# Design review: a minibinder against a carboxymuconolactone decarboxylase-like protein

The binder covered a helical face of a carboxymuconolactone decarboxylase-like domain-containing protein, where hydrophobic side chains lay among glutamates, and extended onto the loop and strand near the target's C-terminus.

Target sequence: MTARLDPFAAAPSLMKDWQRASLAINESMDPTLVGLVEIRASQINGCANCLNMHTVFARENGETEQRINLLCAWREAPCYTDRERAALGWAEVMTRLSEGHDRDAAYRGLEDHFTEEEQVKLTLILSVINGWNRIATGFGIWLEPAAVKATTTRAVS

Starting binder, 63 residues: MLTVEYGDSRVEVYASPDRLTLIAFVRDADGDLVVRTAEAPNRPGQAELYAYQVIYRVRRARR

Predicted starting complex, target first:
Amino acid sequence: MTARLDPFAAAPSLMKDWQRASLAINESMDPTLVGLVEIRASQINGCANCLNMHTVFARENGETEQRINLLCAWREAPCYTDRERAALGWAEVMTRLSEGHDRDAAYRGLEDHFTEEEQVKLTLILSVINGWNRIATGFGIWLEPAAVKATTTRAVS
Amino acid sequence: MLTVEYGDSRVEVYASPDRLTLIAFVRDADGDLVVRTAEAPNRPGQAELYAYQVIYRVRRARR
């Protein structure tokens, strides 16, 4: 698969702003929760690039294969907390906007588990991953997340 | 070599001599190497996207 264009070359200033905003938004909530909704949104949108990246990142952060593999059927799986299930429910309706899903029901689930500030943060996180899903699928991006080797630095201690 | 900074993270991305692969080094605020990557495939214009992917990955792992 060959990329259709390079968005950083075509619009470098805007892509830099988008990346920096993406980082800030993603850092605003717990990385375990962020990882789940990133993976689920990427499944729904069929974004192979983002799905590959975020499953690698989730594993690096200690996510289990069971929780990753069952995200496509999270409603039937017992391995998520009620807070996680509320976020996944919101991810469904925020990603499938044109499909007429019951946003009121999903929002009531969100109210039960997230503060107003967290509701905004989660919605921004979902907006960011959906935006990256569009950029990656739209321009045919494949960016392999090569293996990492953490170095042990004694100077930090 | 491409350098990207975000917060207290500094990522340096190098292309191989044949320019077919990229490798990244992440340094902390003191300049100490904290992460390196294996070689990743290189494509024209991919280095900056790769730098930000590495930044995201490392900062997420620290939380």
């Amino acid at each position: 698969m060959t990329a259709r264009l390079d968005p950083f070359a075509a619009a470098p200033s805007l892509m830099k702003d988008w990346q920096r905003a993406s980082l800030a938004i993603n850092e605003s909530m717990d990385p375990t929760l962020v990882g789940l909704v990133e993976i689920r949104a990427s499944q729904i949108n069929g974004c192979a690039n983002c799905l590959n990246m975020h499953t690698v990142f989730a594993r690096e952060n200690g996510e289990t294969e069971q929780r990753i593999n069952l995200l496509c059927a999270w409603r039937e799986a017992p391995c998520y907390t009620d807070r996680e299930r509320a976020a996944l429910g919101w991810a469904e309706v925020m990603t499938r906007l044109s499909e007429g899903h019951d946003r009121d029901a999903a929002y009531r689930g969100l109210e039960d588990h997230f503060t107003e500030e967290e509701q905004v943060k989660l919605t921004l996180i979902l907006s960011v991953i959906n935006g990256w899903n569009r950029i990656a699928t739209g321009f045919g991006i494949w960016l392999e997340p090569a293996a990492v080797k953490a170095t042990t630095t004694r100077a930090v201690s | 070599m491409l350098t990207v900074e975000y917060g207290d993270s500094r990522v340096e991305v190098y292309a191989s001599p044949d320019r077919l692969t990229l490798i990244a080094f992440v340094r902390d605020a003191d300049g100490d190497l904290v992460v390196r990557t294996a070689e990743a495939p290189n494509r024209p214009g991919q280095a900056e996207l790769y730098a930000y992917q590495v930044i995201y990955r490392v900062r997420r792992a620290r939380r």

The binder's helix lay across target F8, L23, F57 and L143, while its fourth strand paired with the target strand beginning at A147. All structures and outcomes here were computed, and none was checked by experiment. Each candidate was built on and compared with the reference, the best design up to that point.

## Y6F/R60L

Y6, on the binder's first strand, touched target R20 and L23 and hydrogen-bonded to the A24 backbone. Helix residue R60 bonded to target P31 and E38. Predicted affinity fell sharply. No reliable pose emerged, leaving the cause unresolved.

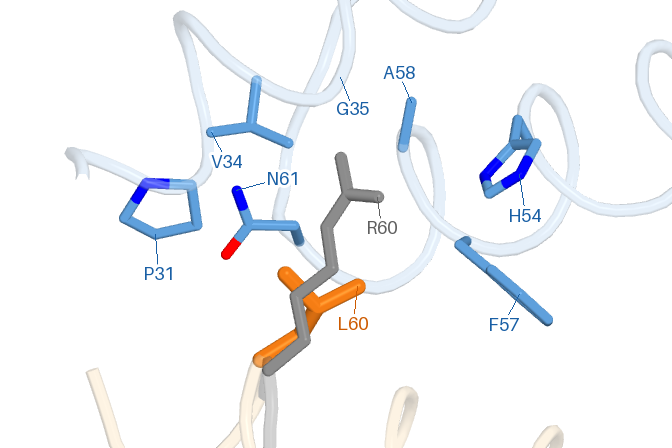
R60L near target P31, F57 and N61, with the old side chain gray, the new one orange and target residues blue. The close-ups each come from a single predicted structure, whose polar contacts are dashed; the text counts only contacts that most of the models share.

## Y6R/P41N

Y6 lay against target R20 and L23, and P41, on the fourth strand, against target E144. The predicted effect was strongly negative. The binder could not be placed with confidence, and neither change could be singled out.

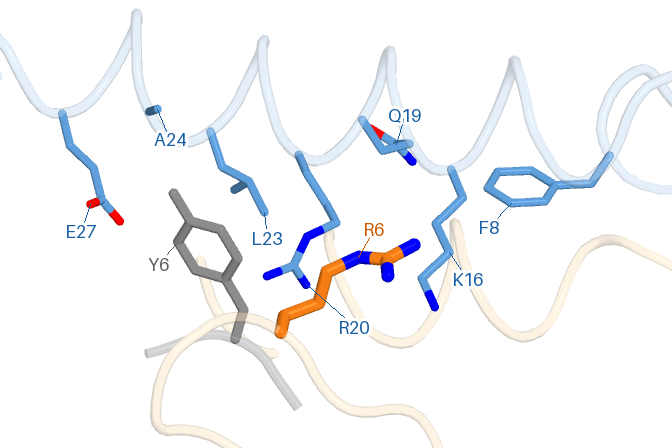
Y6R, laid onto the earlier pose, near target R20, L23 and E27.

## R36P/Y52I

Strand residue R36 paired with the backbone of target K149, and helix residue Y52 touched target F8, Q19 and L23. This was a far poorer predicted binder, with no dependable pose. Proline lacks the backbone hydrogen used in strand pairing, and isoleucine covers less surface than tyrosine, so either could have contributed.

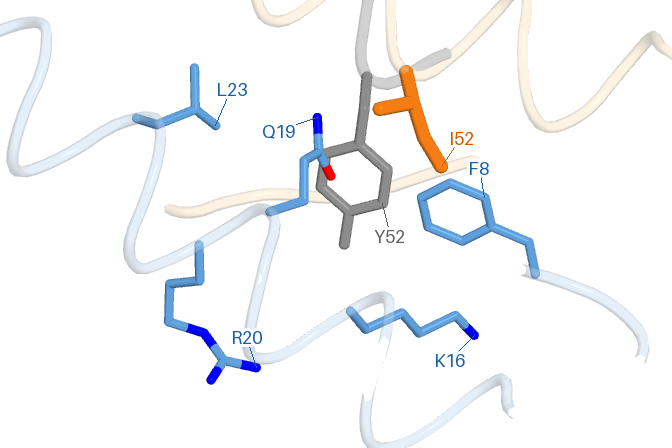
Y52I beside target F8, Q19 and L23.

## Y6H/Y56R

Y6 bonded to target A24. Helix residue Y56 sat among target L23, N26, H54 and F57 and hydrogen-bonded to E38. The pair was computed to be unfavorable. H6 bonded to target E27 and R56 formed a salt bridge with target E38, but binder Y52 lost target F8. Such losses elsewhere may have outweighed the new bonds.

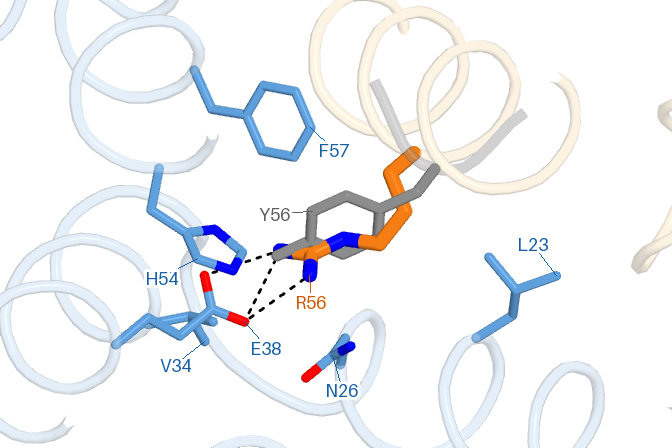
Y56R among target L23, E38 and F57.

## Q53Y/R60I

Helix residue Q53 fitted among target M53, F57, L143 and P145, and R60 paired with target E38. The changes were predicted to destabilize the complex severely. No credible pose remained, possibly because tyrosine was too bulky for the glutamine's site.

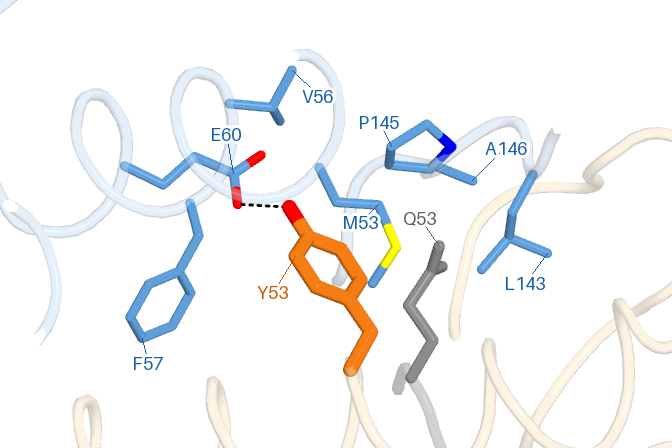
Q53Y among target M53, F57 and P145.

## R36E/R57L/A61Q

R36 paired with target K149. On the helix, R57 lay on target F57 and formed a salt bridge with E60, while A61 grazed target N61. Predicted affinity fell. E36 gained a salt bridge to target K149, and Q61 made little contact. L57 kept target F57 but lost the E60 bridge, a plausible cost.

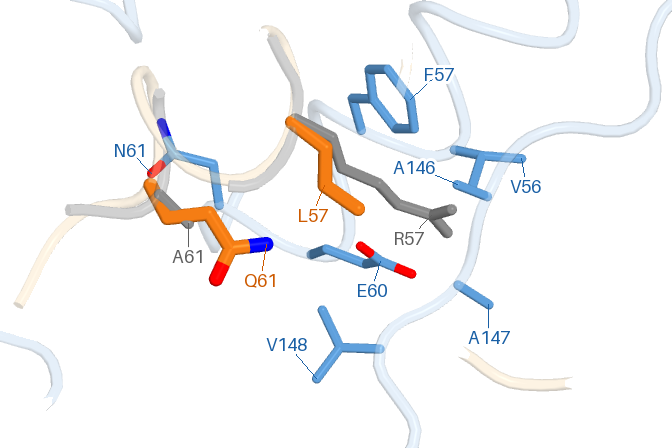
R57L and A61Q near target F57, E60 and N61.

## R43W/L49W

Loop residue R43 bonded to the backbone of target W142, and helix residue L49 nestled against target F8 and W132. The result was computed to be highly unfavorable, without a trustworthy pose. Tryptophan may have overfilled the leucine's site, although that change was not isolated.

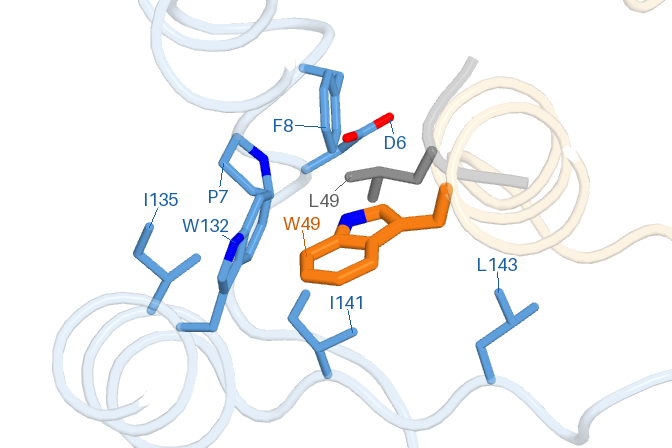
L49W among target F8, W132 and I141.

## R43A/R59H

R43 reached target W142, and helix residue R59 formed a salt bridge with target E27. The predicted effect was negative. A43 made no lasting contact, while H59 held target E27 through a hydrogen bond. Either the lost loop contact or the lost charge pair could have mattered.

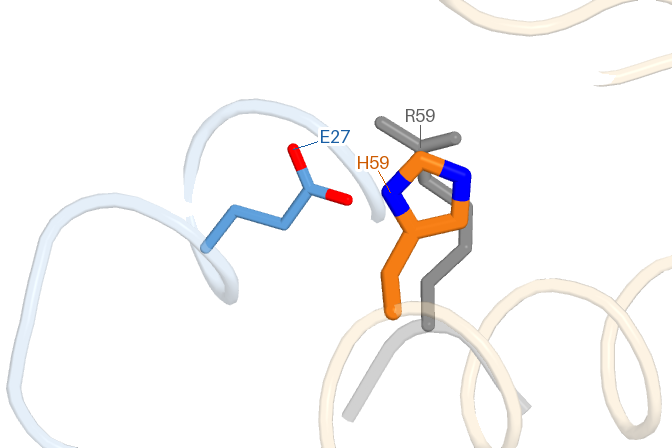
R59H beside target E27.

## V35W/Y50I/Y56S

Strand residue V35 touched target V148, helix residue Y50 touched target L143, and Y56 spanned target L23 and F57. The candidate was a poorer predicted binder. W35 kept its partner, but I50 and S56 only brushed theirs, suggesting that the smaller side chains left the interface underfilled.

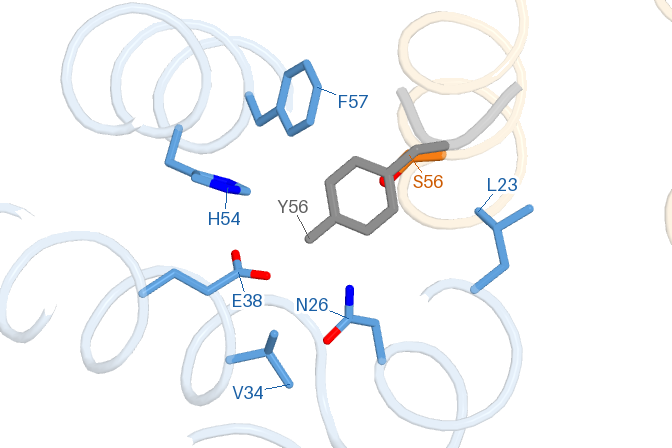
Y56S facing target L23, E38 and F57.

## Y6F/R36F

Y6 contacted target R20, L23 and A24, and R36 paired with target K149. Predicted affinity rose, and this candidate became the reference. F6 kept target L23, while F36 only skimmed target T151. The strand pairing slid by one residue, so binder T37 met target K149 and binder E39 met target A147. This new alignment may have mattered more than either ring's own contacts.

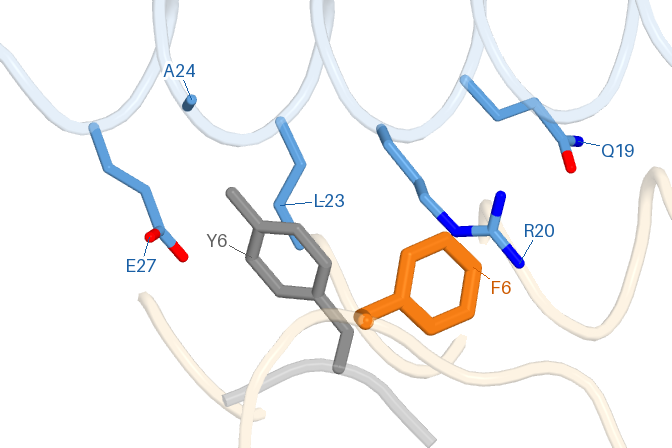
Y6F near target R20, L23 and A24.

## V35W/E48L/Q53M

V35 grazed target T151 and T152, and helix residue E48 touched target F8 and Q19. Q53 lay against target F57 and now bonded to the A146 backbone. Predicted affinity fell steeply, and no reliable pose emerged. Methionine's inability to replace the glutamine's hydrogen bond was one possible cause.

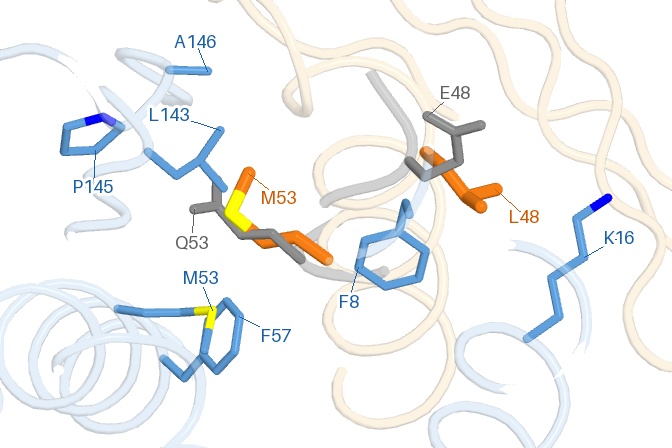
Q53M and E48L with target F8, F57 and A146.

## F25Q/Y50M/R63T

F25, on the third strand, and terminal R63 had no stable target contacts. Y50 covered target L143, E144 and A146. This was a much poorer predicted binder. M50 retained only target A146, T63 brushed target P31, and Q25 stayed out of contact. Reduced loop coverage may have hurt, as might an effect of F25Q on the binder's fold.

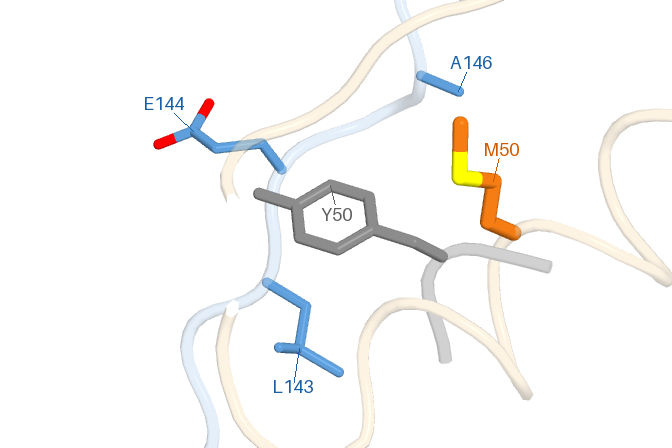
Y50M beside target L143, E144 and A146.

## V35N/G45H

V35 lightly touched target T151 and T152, and loop residue G45 grazed target D6. The predicted effect was strongly negative, and the pose was uncertain. Such light contacts did not explain it, though valine's preference for strands or glycine's flexibility may have supported the fold.

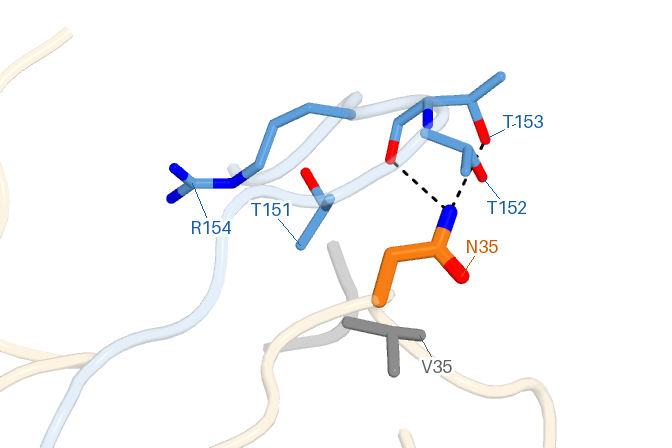
V35N alongside target T151 through R154.

## E5T/Y56R/R60L

E5, on the first strand, bonded through its backbone to target R20, and both Y56 and R60 engaged target E38. The combination was predicted to stabilize the complex and became the reference.

T5 added a side-chain hydrogen bond to target R20, R56 took over the salt bridge to target E38, and L60 settled against target P31, F57 and N61. Binder D32 also gained contacts with target R154 through V156. Y56R and R60L had each appeared in a poorer candidate, so they may have complemented each other, moving the positive charge without doubling or removing it. The accompanying changes also differed, so this remained an inference.

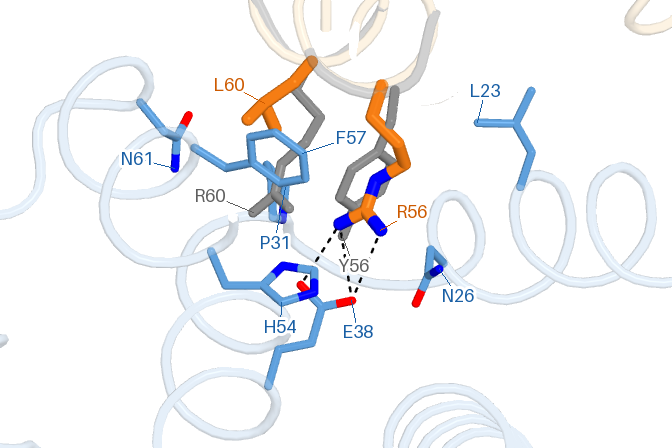
Y56R and R60L among target P31, E38 and F57.

## G7R/F25Y/P44G

Loop residues G7 and P44 and strand residue F25 had no persistent target contacts. Predicted affinity was essentially unchanged, and the reference stayed. R7 formed a salt bridge with target E27, while Y25 and G44 remained uninvolved. The bridge perhaps added little because binder R59 already engaged that glutamate.

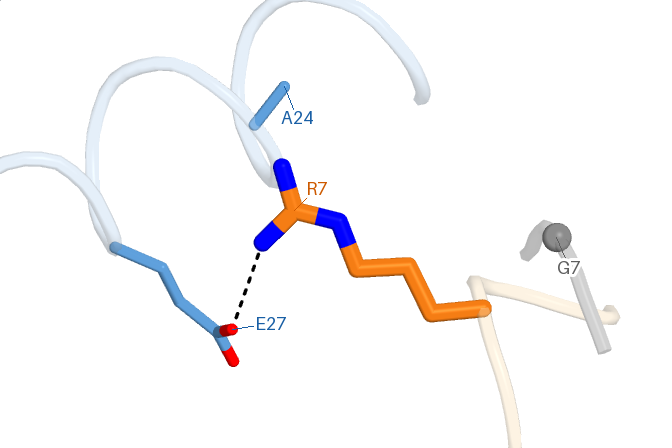
G7R near target A24 and E27.

## E48F/R57M

E48 touched target F8 and Q19, and R57 bonded to target E60 and the A146 backbone. The pair was predicted to destabilize the complex. F48 added contact with target K16, but M57 kept only target F57. As with R57L, losing the arginine's polar bonds was a likely cost.

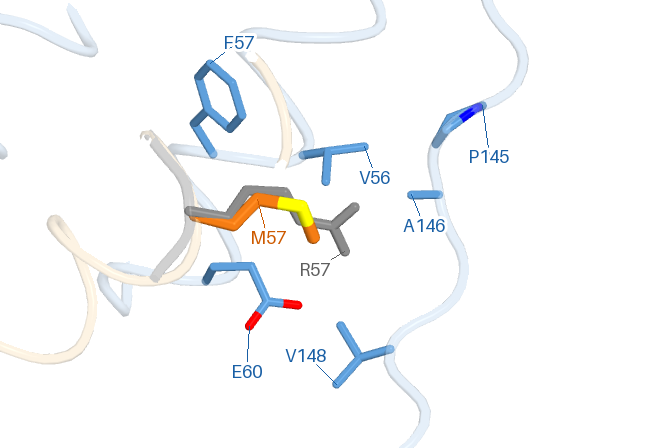
R57M near target F57, E60 and A146.

## D32M/Q53V

Strand residue D32 contacted target T153 through V156, and Q53 engaged target M53, F57, P145 and A146. The changes were computed to be unfavorable. M32 touched target A155 and S157, V53 kept only target F57, and the strand pairing shifted. Either that shift or valine's short reach could have been responsible.

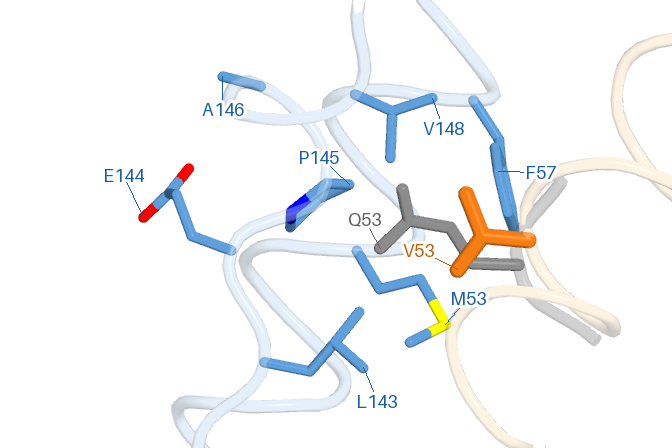
Q53V among target M53, F57 and P145.

## F36R/I55Y

F36 now rested on target V148 and T151, and helix residue I55 on target L23. Predicted affinity fell sharply, with no dependable pose. Arginine, present at position 36 originally, may not have suited the realigned strand, or tyrosine may have crowded target L23.

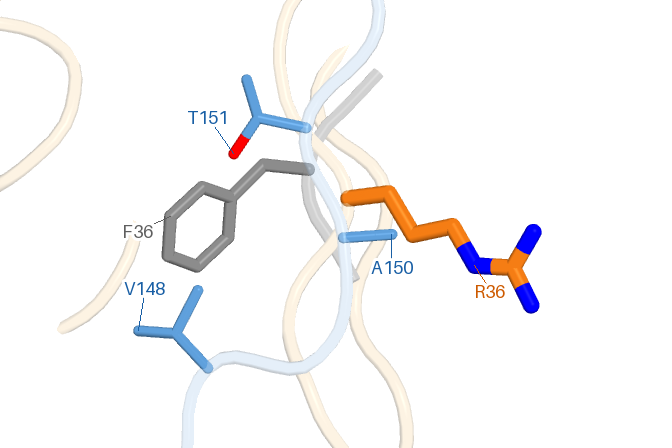
F36R, laid onto the earlier pose, near target V148, A150 and T151.

## F36I/E48S/Y50R

F36 touched target V148 and T151, E48 touched target F8, and Y50 covered target L143, E144 and A146. The candidate was a far poorer predicted binder. I36 moved to target A150, and S48 kept target F8. R50 kept target L143 and a bond to the E144 backbone but covered less of the loop. Losing both aromatic rings may have loosened this side of the interface.

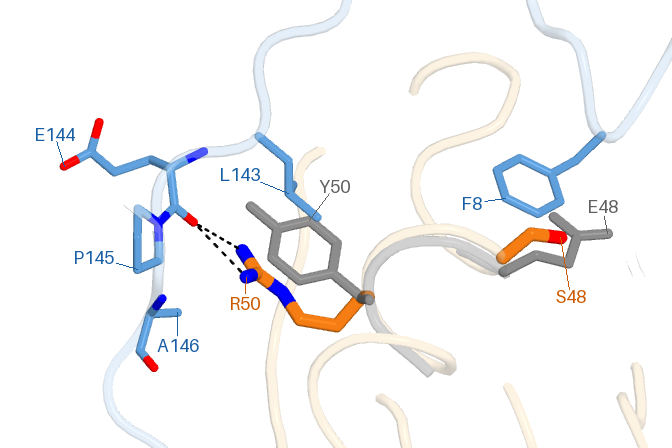
Y50R and E48S with target F8, L143 and E144.

## E5T/Y6F/R36F/Y56R/R60L

The best design overall carried these five changes. It was a far better predicted binder than the start, with a confidently modelled interface.

Final sequence: MLTVTFGDSRVEVYASPDRLTLIAFVRDADGDLVVFTAEAPNRPGQAELYAYQVIRRVRLARR

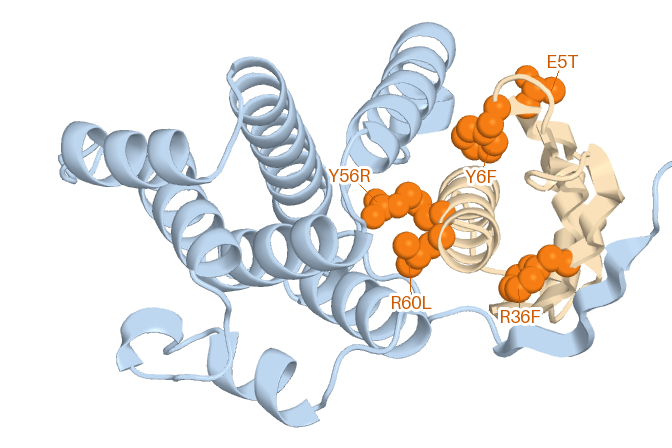
The final complex, with the target pale blue, the binder pale orange and side chains that differ from the start as orange spheres.

## What the predictions favored

The predictions favored a helix with closely fitted hydrophobic side chains: L49 against target F8 and W132, Y52 and I55 against target L23, and aromatic Y50 over the loop around target L143. Q53 combined contact with target F57 and a hydrogen bond to the target backbone. Around this center, binder arginines 56, 57 and 59 met target E38, E60 and E27, respectively, and leucine suited position 60 when R56 supplied the charge.

The fourth strand paired with target A147 through R154, with aromatic F36 against target V148. On the first strand, polar T5 and hydrophobic F6 met target R20 and L23.

Candidates fared worse when they replaced Y50, Q53 or R57, enlarged L49 or I55, shrank position 52 or 56, or put proline or asparagine into the pairing strand. Because every candidate combined changes, these predicted preferences applied to combinations, and none was established for a single residue alone.